# Reshaping a nanobody against a RelE/ParE family toxin

The target is a type II toxin-antitoxin system RelE/ParE family toxin from Robiginitomaculaceae, and the binder is a 115-residue nanobody.

Target sequence: MRRVKWAEKAEAEFLEAIDYISDDNPNAAEAVRQRIIETANLLGRRPIGRPGRMLNVYEKTVLKTSYILAYEVTDEEINIIRVIHSAQNWTPQNWPKD

Starting nanobody: QVQLQESGGGLVQAGGSLRLSCAASGSIISLYRNTWYRQAPGKQREWVATMVIETVIRYASSVEGRFTLSRDNAKNTVYLQMNSLKPEDTAVYYCNLEKPRADYWGQGTQVTVSS

The predicted pose of the binder on its target:
């Protein structure tokens, strides 16, 4: 098993994603939060992700949500580096500014 | 209307223990960064501990190893277990819930550690 850690940017993106949903539906926000955390934890147990768009970065879709985890892998760790809204929803005009 | 109620403070001898509670109403506590701060008279407010996710918890170096942050989502409550208390831990302790567009504070609970 690999330890799962979170980069500071991924933590911020995670909180931003949850905040975005919680304005309309706090219970849906909690459900998405749990799915993201569960997916991140599974990455430490099993090599279930795929090579992403950037060199040496892997991606795993969080099922039943619009979110993707980008992460790095070492022998001992999974490092969650980004929490990304799916590519179908990103444009240059929609890049996070905070 | 998010409201935070801290409890569990009091007077304790050095070496003793206390458990602080922060019960939230009007929102789901797990959707926030959960933080404890403290402020001694005449000093600036000091960060104590933060939980972002149940497995991502950080402590100030002055309390690490002695304090433990936890959360009970069913009770919508955050706890700070404080062991091996020192007179330097004497302060008003504040519970904080923070997310990008919202920031909520409790009124504080006094902790006094006598030598």
């Amino acid at each position: 098993m690999r330890r799962v850690k979170w980069a500071e940017k991924a933590e911020a993106e995670f909180l931003e994603a949850i905040d975005y949903i919680s304005d309309d539906n706090p219970n849906a926000a909690e459900a998405v939060r749990q799915r993201i955390i569960e997916t991140a934890n599974l990455l430490g147990r099993r090599p279930i992700g795929r090579p992403g768009r950037m060199l040496n970065v892997y991606e795993k879709t969080v099922l039943k949500t619009s979110y993707i985890l980008a992460y790095e892998v070492t022998d001992e760790e999974i490092n969650i580096i980004r929490v990304i809204h799916s590519a179908q929803n990103w444009t240059p005009q929609n890049w996070p500014k905070d | 209307q998010v409201q935070l109620q801290e409890s569990g403070g009091g007077l304790v001898q050095a070496g003793g223990s206390l458990r602080l509670s922060c019960a939230a109403s009007g929102s789901i506590i797990s959707l926030y960064r959960n933080t404890w701060y403290r402020q001694a008279p005449g000093k600036q407010r000091e960060w104590v501990a933060t939980m972002v996710i149940e497995t991502v918890i950080r402590y100030a170096s002055s309390v690490e190893g002695r304090f433990t942050l936890s959360r009970d989502n069913a009770k919508n409550t955050v706890y700070l277990q404080m062991n091996s208390l020192k007179p330097e831990d004497t302060a008003v302790y504040y519970c904080n819930l923070e997310k990008p567009r919202a920031d909520y504070w409790g009124q504080g609970t006094q902790v006094t550690v006598s030598s």

Residues are numbered sequentially along each chain, without an antibody numbering scheme. The site is largely helical, with one strand residue, Trp6. Target Trp6, Phe14, Leu15, Ile18 and Ile37 offer hydrophobic surface, among acidic Glu11, Glu16, Asp19 and Glu30 and basic Arg33. The nanobody meets them with its three binding loops: CDR1 (including positions 28 to 33), CDR2 (52 to 58) and CDR3 (98 to 101). Both chains have an Arg33.

All structures and outcomes here are computed, with each substitution's effect inferred from a model of the complex and not from experiment. Every candidate is built on the best design so far, the incumbent, and compared with it.

## Asparagine at 33 and 58, tyrosine at 101

With asparagine in place of binder Arg33 and Arg58, and tyrosine in place of Arg101, the candidate ranks far lower. It has no reliable docked arrangement. In the incumbent, binder Arg33 rests on target Leu15, while Arg58 and Arg101 form salt bridges with target Glu11 and Asp19. Removing so much positive charge opposite an acidic surface is a plausible cause.

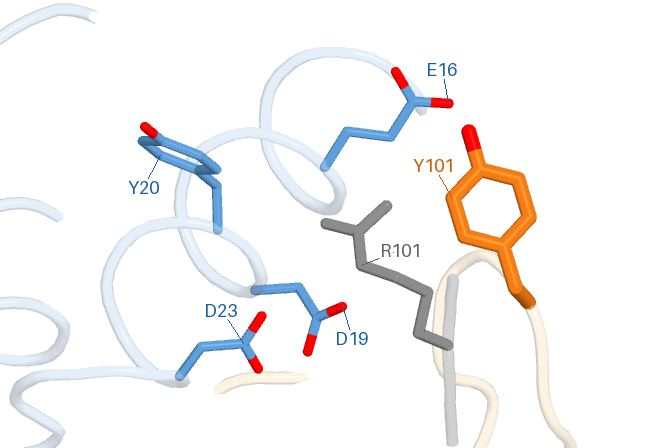
Tyrosine in place of binder Arg101 is shown near target Glu16, Asp19, Tyr20 and Asp23, with the old side chain gray, the new one orange and the target's residues blue. Throughout, dashed lines are the polar contacts of just the one model drawn; the text goes by what most predictions agree on, which may be fewer bonds.

## Tyrosine at 53

Tyrosine in place of Ile53 raises computed binding, and this candidate becomes the incumbent. The isoleucine touches target Trp6, Phe14 and Ile37. The ring keeps Phe14 but otherwise turns to Leu15, Ile18 and Arg33, leaving binder Thr55 to cover Trp6 and binder Glu54 to cover Ile37. Although binder Ser30 no longer packs against target Arg33, CDR2 now covers more of the hydrophobic patch, which may explain the gain.

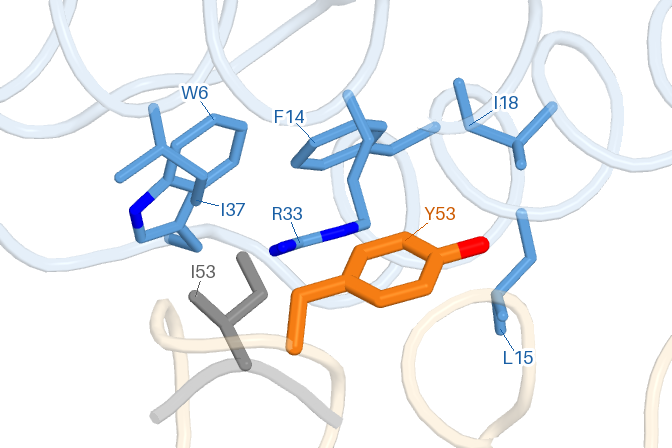
Tyrosine in place of binder Ile53 is shown among target Trp6, Phe14, Leu15, Ile18, Arg33 and Ile37.

## Arginine at 28

Arginine in place of Ile28 is predicted to be harmful. It keeps the contact with target Pro26, reaches Glu30 and hydrogen-bonds to Asn27, while binder Tyr32 engages target Asp19. However, binder Leu31, Glu54 and Thr55 lose their packing on target Pro26, Ile37 and Phe14, respectively. In this background, the polar gains apparently fail to repay the lost packing.

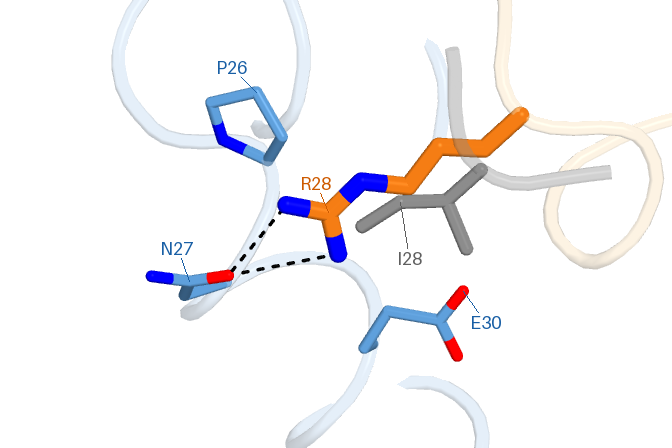
Arginine in place of binder Ile28 is shown beside target Pro26, Asn27 and Glu30.

## Isoleucine at 56, glutamine at 98, arginine at 99

Isoleucine in place of Val56, glutamine in place of Glu98 and arginine in place of Lys99 are together predicted to be harmless, but bring no gain and are not kept. Ile56 adds target Glu11 to valine's contact with Trp6, and neither residue at 98 steadily touches the target. Arg99 preserves lysine's salt bridges with target Asp19 and Asp23, as suits a like-charged replacement. Losses at binder Ser30, Glu54 and Thr55 may offset the small additions.

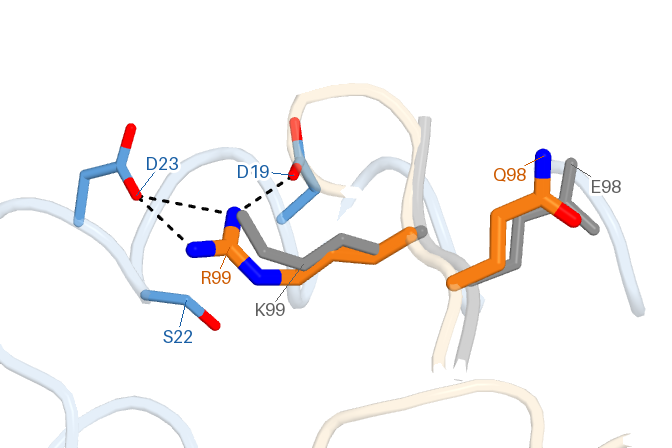
Arginine in place of binder Lys99 and glutamine in place of Glu98 are shown with target Asp19, Ser22 and Asp23.

## Phenylalanine at 33, isoleucine at 56, serine at 101

Phenylalanine in place of binder Arg33, isoleucine in place of Val56 and serine in place of Arg101 send computed binding sharply down. The complex can no longer be modelled with confidence. In the incumbent, binder Arg33 pairs with target Glu11, and Arg101 with Glu16 and Asp19. Since Ile56 was tolerated in the previous combination, suspicion falls on the lost arginines.

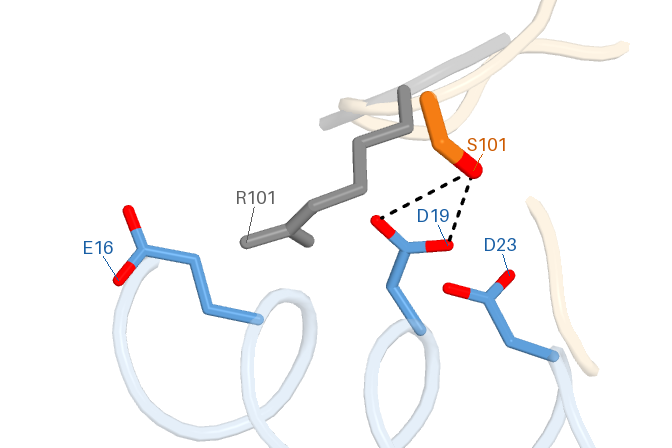
Serine in place of binder Arg101 is shown near target Glu16, Asp19 and Asp23.

## Tryptophan at 30

With tryptophan in place of Ser30, the candidate scores far below the incumbent. The serine hydrogen-bonds to target Glu30 and has a backbone hydrogen bond with target Arg33. The candidate's placement is too uncertain to read contacts from, but the loops as they stand may be unable to accommodate so large a ring.

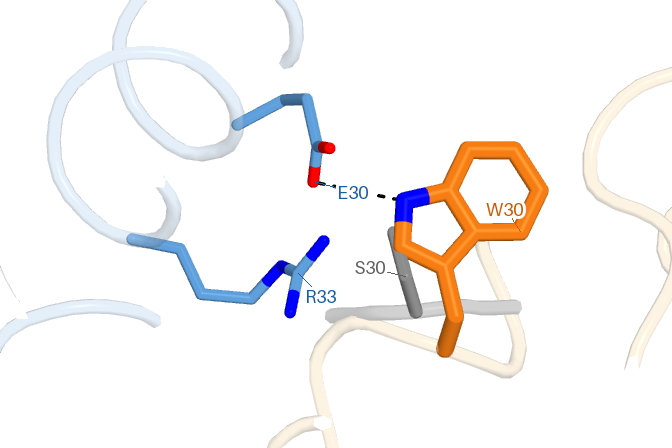
Tryptophan in place of binder Ser30 is shown beside target Glu30 and Arg33.

## Phenylalanine at 52

Phenylalanine in place of Val52 is expected to give a weaker binder. The ring adds target Trp6 and Phe14 to valine's contacts with Glu11 and Leu15. Its neighbor, binder Tyr53, shifts toward target Trp6 and Ile37 and gives up Leu15, Ile18 and Arg33. That uncovered surface may cost more than the new ring earns.

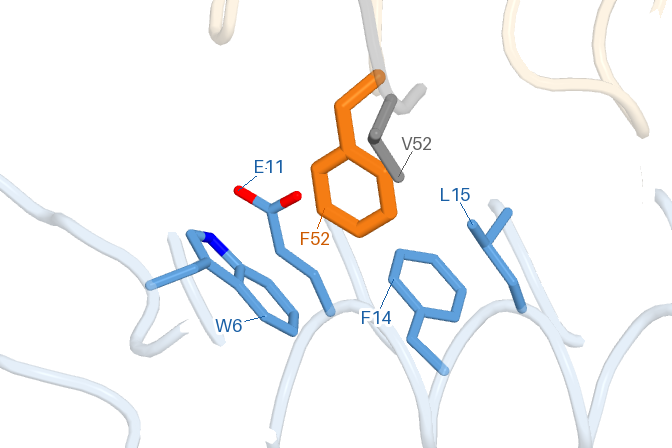
Phenylalanine in place of binder Val52 is shown with target Trp6, Glu11, Phe14 and Leu15.

## Valine at 100

Computed binding goes down with valine in place of Pro100. Proline lies against target Leu15, Glu16 and Asp19, and valine misses Leu15. Binder Arg101 also loses its salt bridge with Glu16 and its packing and backbone hydrogen bond with Asp19. Proline restricts the backbone, so it may hold CDR3 in a shape that serves its neighbor too.

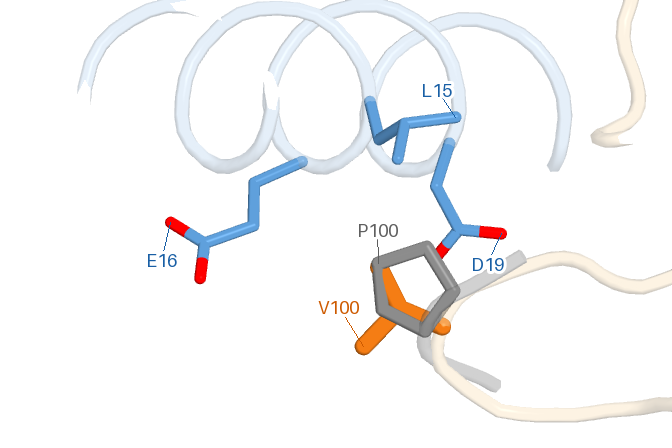
Valine in place of binder Pro100 is shown against target Leu15, Glu16 and Asp19.

## Phenylalanine at 28, isoleucine at 54, tryptophan at 55

Phenylalanine in place of Ile28, isoleucine in place of Glu54 and tryptophan in place of Thr55 are predicted to be very harmful. No dependable binding geometry emerges. The incumbent's Ile28 touches target Pro26, Glu54 pairs with target Arg33, and Thr55 lies on Trp6 and Phe14. Crowding or the lost charge pair could be responsible.

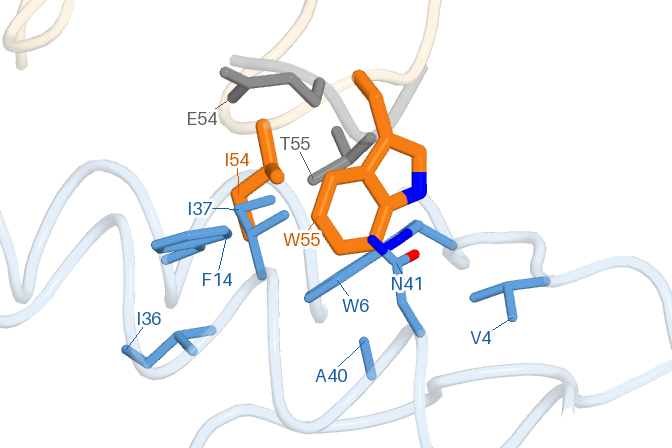
Tryptophan in place of binder Thr55 and isoleucine in place of Glu54 are laid onto the incumbent's pose near target Trp6, Phe14, Ile37 and Asn41.

## Arginine at 30, tyrosine at 54

The candidate with arginine in place of Ser30 and tyrosine in place of Glu54 ranks far lower. Its orientation on the toxin is unresolved. Both original residues contact target Arg33, and the substitutions bring a positive charge toward it while removing a negative one, a likely electrostatic mismatch.

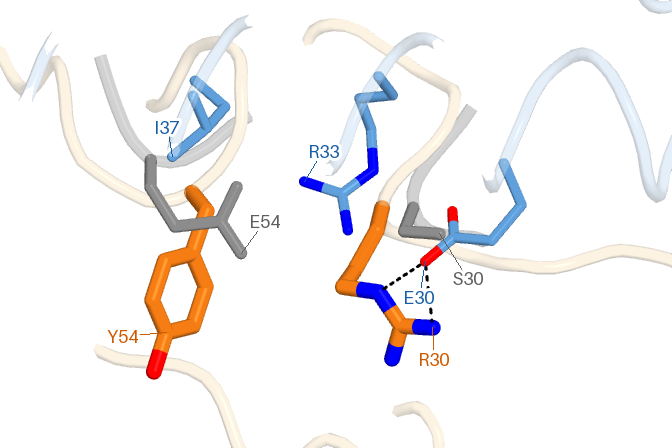
Arginine in place of binder Ser30 and tyrosine in place of Glu54 are shown with target Glu30, Arg33 and Ile37.

## Valine at 54, tyrosine at 58

Valine in place of Glu54 and tyrosine in place of Arg58 are expected to make a much weaker binder. The model settles on no trustworthy complex. Neither replacement can reproduce the incumbent's salt bridges, from Glu54 to target Arg33 and from Arg58 to target Glu11, though their separate costs are unknown.

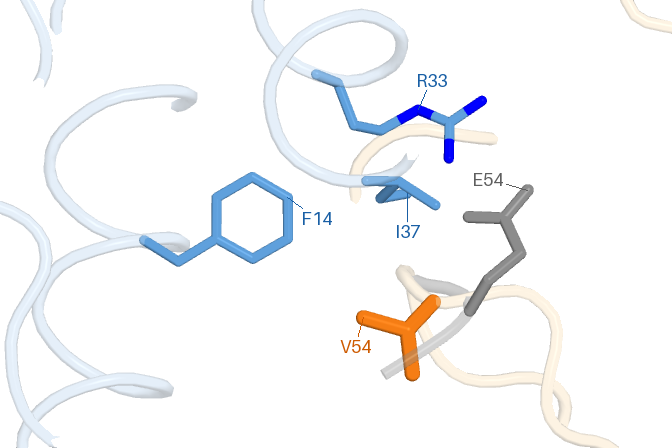
Valine in place of binder Glu54 is shown near target Phe14, Arg33 and Ile37.

## Arginine at 28, phenylalanine at 31 and 52

With arginine in place of Ile28 and phenylalanine in place of both Leu31 and Val52, the candidate ranks higher and becomes the incumbent. Arg28 hydrogen-bonds to target Asn27, and Phe52 again spreads onto Trp6 and Phe14. Phe31 keeps leucine's contacts with target Ile18, Ala29 and Glu30, trading Pro26 for Ser22 and Arg33. Binder Tyr32 engages target Asp19, while Ser30 loses its hydrogen bond to Glu30.

Arg28 and Phe52 each ranked lower alone, so context matters. Phe31 may compensate by covering target Ile18 and Arg33 as Tyr53 turns toward Trp6, but it is never tested by itself.

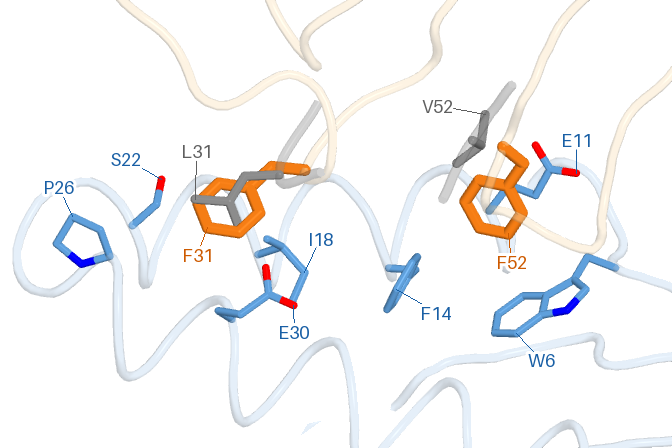
Phenylalanines in place of binder Leu31 and Val52 are shown with target Trp6, Glu11, Phe14, Ile18, Ser22, Pro26 and Glu30.

## Leucine at 31 and 55, serine at 58

Leucine in place of both Phe31 and Thr55, with serine in place of Arg58, scores below the incumbent. Leu55 packs against target Trp6, Phe14 and Ile37, where threonine now only grazes Asn41. But Leu31 falls short of target Ser22 and Arg33, Ser58 cannot keep the salt bridge to Glu11, and binder Phe52 leaves Trp6. Together these losses seem to outweigh the added packing.

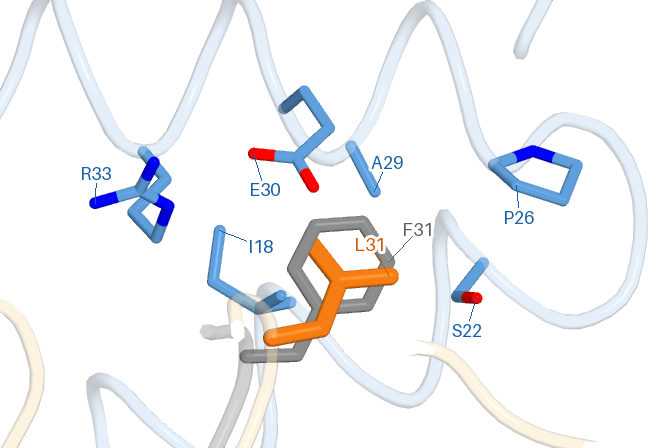
Leucine in place of binder Phe31 is shown among target Ile18, Ser22, Pro26, Ala29, Glu30 and Arg33.

## Valine at 33

Valine in place of binder Arg33 lowers computed binding steeply. No credible docking remains. In the incumbent, this arginine pairs with target Glu8 and Glu11 and lies against Leu15. Like the asparagine and phenylalanine tried here earlier, valine is uncharged, and this single substitution suggests that the site needs arginine's charge and reach.

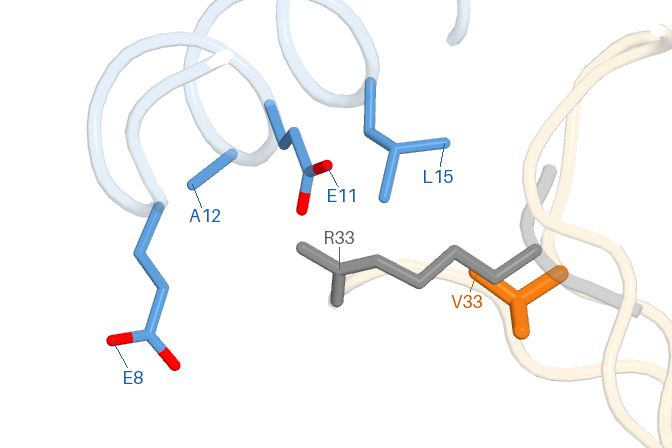
Valine in place of binder Arg33 is shown near target Glu8, Glu11, Ala12 and Leu15.

## Asparagine at 32, histidine at 100

Asparagine in place of Tyr32 and histidine in place of Pro100 are predicted to be harmful. Tyrosine packs against target Asp19 and hydrogen-bonds to it, whereas the shorter asparagine only brushes Leu15. Histidine, like valine before it, loses proline's contact with Leu15. Binder Lys99 gains a salt bridge to Asp19, but Glu54 loses its own to target Arg33. A looser fit around Leu15 and Asp19 is a reasonable explanation.

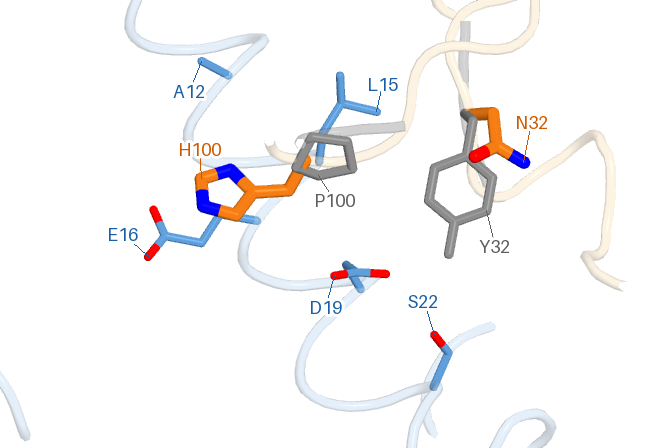
Histidine in place of binder Pro100 and asparagine in place of Tyr32 are shown with target Ala12, Leu15, Glu16, Asp19 and Ser22.

## Tryptophan at 30, leucine at 53

Tryptophan in place of Ser30 and leucine in place of Tyr53 are expected to give a stronger binder, and both are carried forward. Serine has by now only a marginal hold on target Glu30 and Arg33. Tryptophan hydrogen-bonds to Glu30, packs against Arg33 and restores the backbone hydrogen bond with it. Leu53 gives up tyrosine's hydrogen bond to target Trp6 but adds Phe14 to its packing on Trp6 and Ile37. Binder Arg28 gains a salt bridge to Glu30 and a hydrogen bond to the backbone of Pro26.

The same tryptophan ranked far lower earlier. The smaller residue at 53, or the intervening substitutions, may have made room for it.

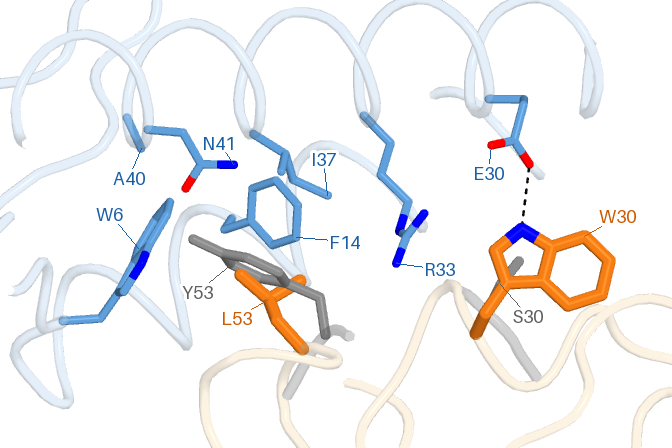
Leucine in place of binder Tyr53 and tryptophan in place of Ser30 are shown with target Trp6, Phe14, Glu30, Arg33 and Ile37.

## Isoleucine at 56, glutamine at 58, asparagine at 100

Computed binding falls far with isoleucine in place of Val56, glutamine in place of Arg58 and asparagine in place of Pro100. Ile56 improves contact with target Trp6, but neutral Gln58 loses the salt bridge to Glu11. Asn100 exchanges proline's packing for a hydrogen bond to the backbone of target Ala12. Binder Tyr32 also leaves Asp19, and binder Arg33 leaves Glu8, suggesting a disturbance that spreads across loops.

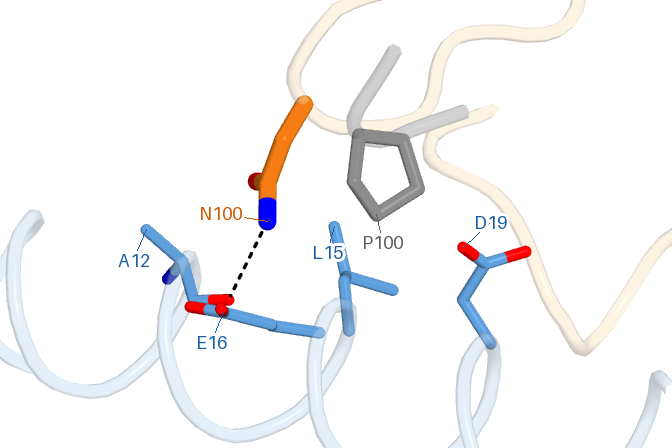
Asparagine in place of binder Pro100 is shown near target Ala12, Leu15, Glu16 and Asp19.

## Valine at 31, aspartate at 32, arginine at 100

Valine in place of Phe31, aspartate in place of Tyr32 and arginine in place of Pro100 score far below the incumbent. Val31 reaches only target Ile18 and Asp19, and Arg100 only Glu16. Asp32 loses tyrosine's hold on Asp19, which its negative charge may repel. Binder Trp30 moves onto target Ile18 and Ala29 while Arg28 loses its polar contacts, so CDR1 appears to slip out of position.

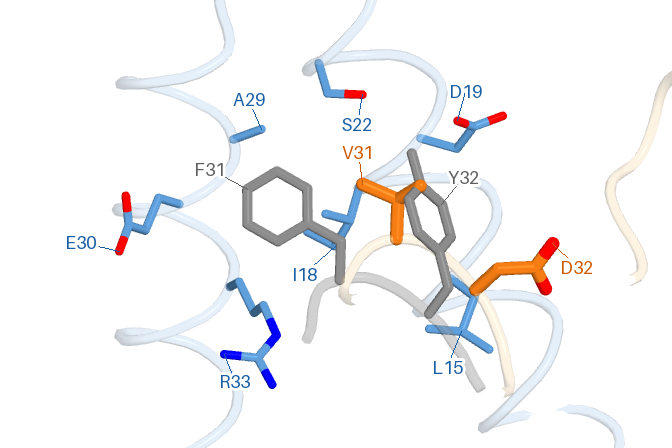
Valine in place of binder Phe31 and aspartate in place of Tyr32 are shown with target Leu15, Ile18, Asp19, Ser22, Ala29, Glu30 and Arg33.

## Arginine at 52, serine at 58, valine at 100

With arginine in place of Phe52, serine in place of Arg58 and valine in place of Pro100, the candidate ranks far lower. It cannot be placed reliably on the toxin. The substitutions put a charge where a ring covered target Trp6, Phe14 and Leu15, remove a partner for Glu11, and repeat the unfavorable loss of proline. Any of these could contribute.

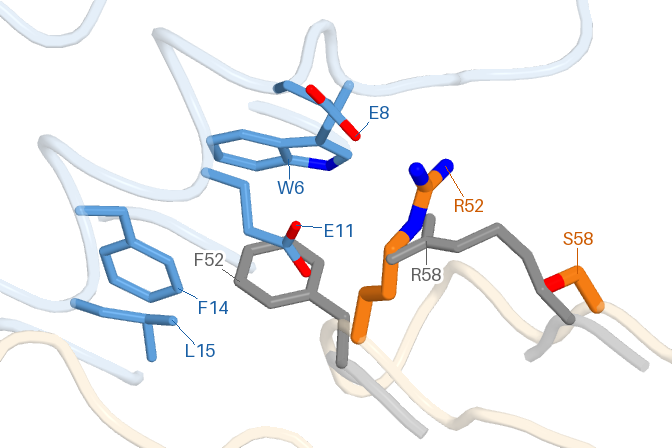
Arginine in place of binder Phe52 and serine in place of Arg58 are shown with target Trp6, Glu8, Glu11, Phe14 and Leu15.

## The resulting design

The best design is the candidate that introduced Trp30 and Leu53, and it also carries Arg28, Phe31 and Phe52. It ranks far above the starting nanobody, and its interface is predicted with confidence.

Final nanobody: QVQLQESGGGLVQAGGSLRLSCAASGSRIWFYRNTWYRQAPGKQREWVATMFLETVIRYASSVEGRFTLSRDNAKNTVYLQMNSLKPEDTAVYYCNLEKPRADYWGQGTQVTVSS

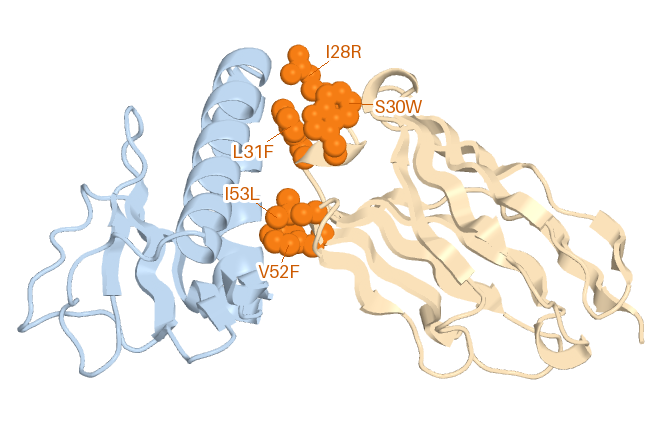
The whole final complex is shown with the target pale blue, the binder pale orange and the side chains that differ from the start as orange spheres.

## What this target asks of a binder

The predictions favor hydrophobic packing flanked by matched charges. Binder Phe52 and Leu53 cover the target's patch of Trp6, Phe14, Leu15 and Ile37. Aromatic Trp30 and Phe31 lie against the helical surface around target Ile18, Glu30 and Arg33, with binder Arg28 adding polar contacts at Pro26, Asn27 and Glu30. These side chains are favored as a set, since Arg28, Trp30 and Phe52 each ranked lower when introduced alone.

Along the acidic surface, the predictions favor arginine at binder position 33 for target Glu8 and Glu11, tyrosine at 32 for Asp19, and proline at 100 against Leu15, Glu16 and Asp19. Single substitutions support Arg33 and Pro100 directly. The evidence for Tyr32, and for Arg58 and Arg101 opposite target Glu11 and Glu16, comes only from combinations. The same holds for Glu54, whose salt bridge is absent from the final model.

The computed outcomes argue against stripping arginines from the acidic surface, replacing the CDR3 proline, shrinking the rings at 31 and 32, or adding bulk without regard to the neighboring side chains.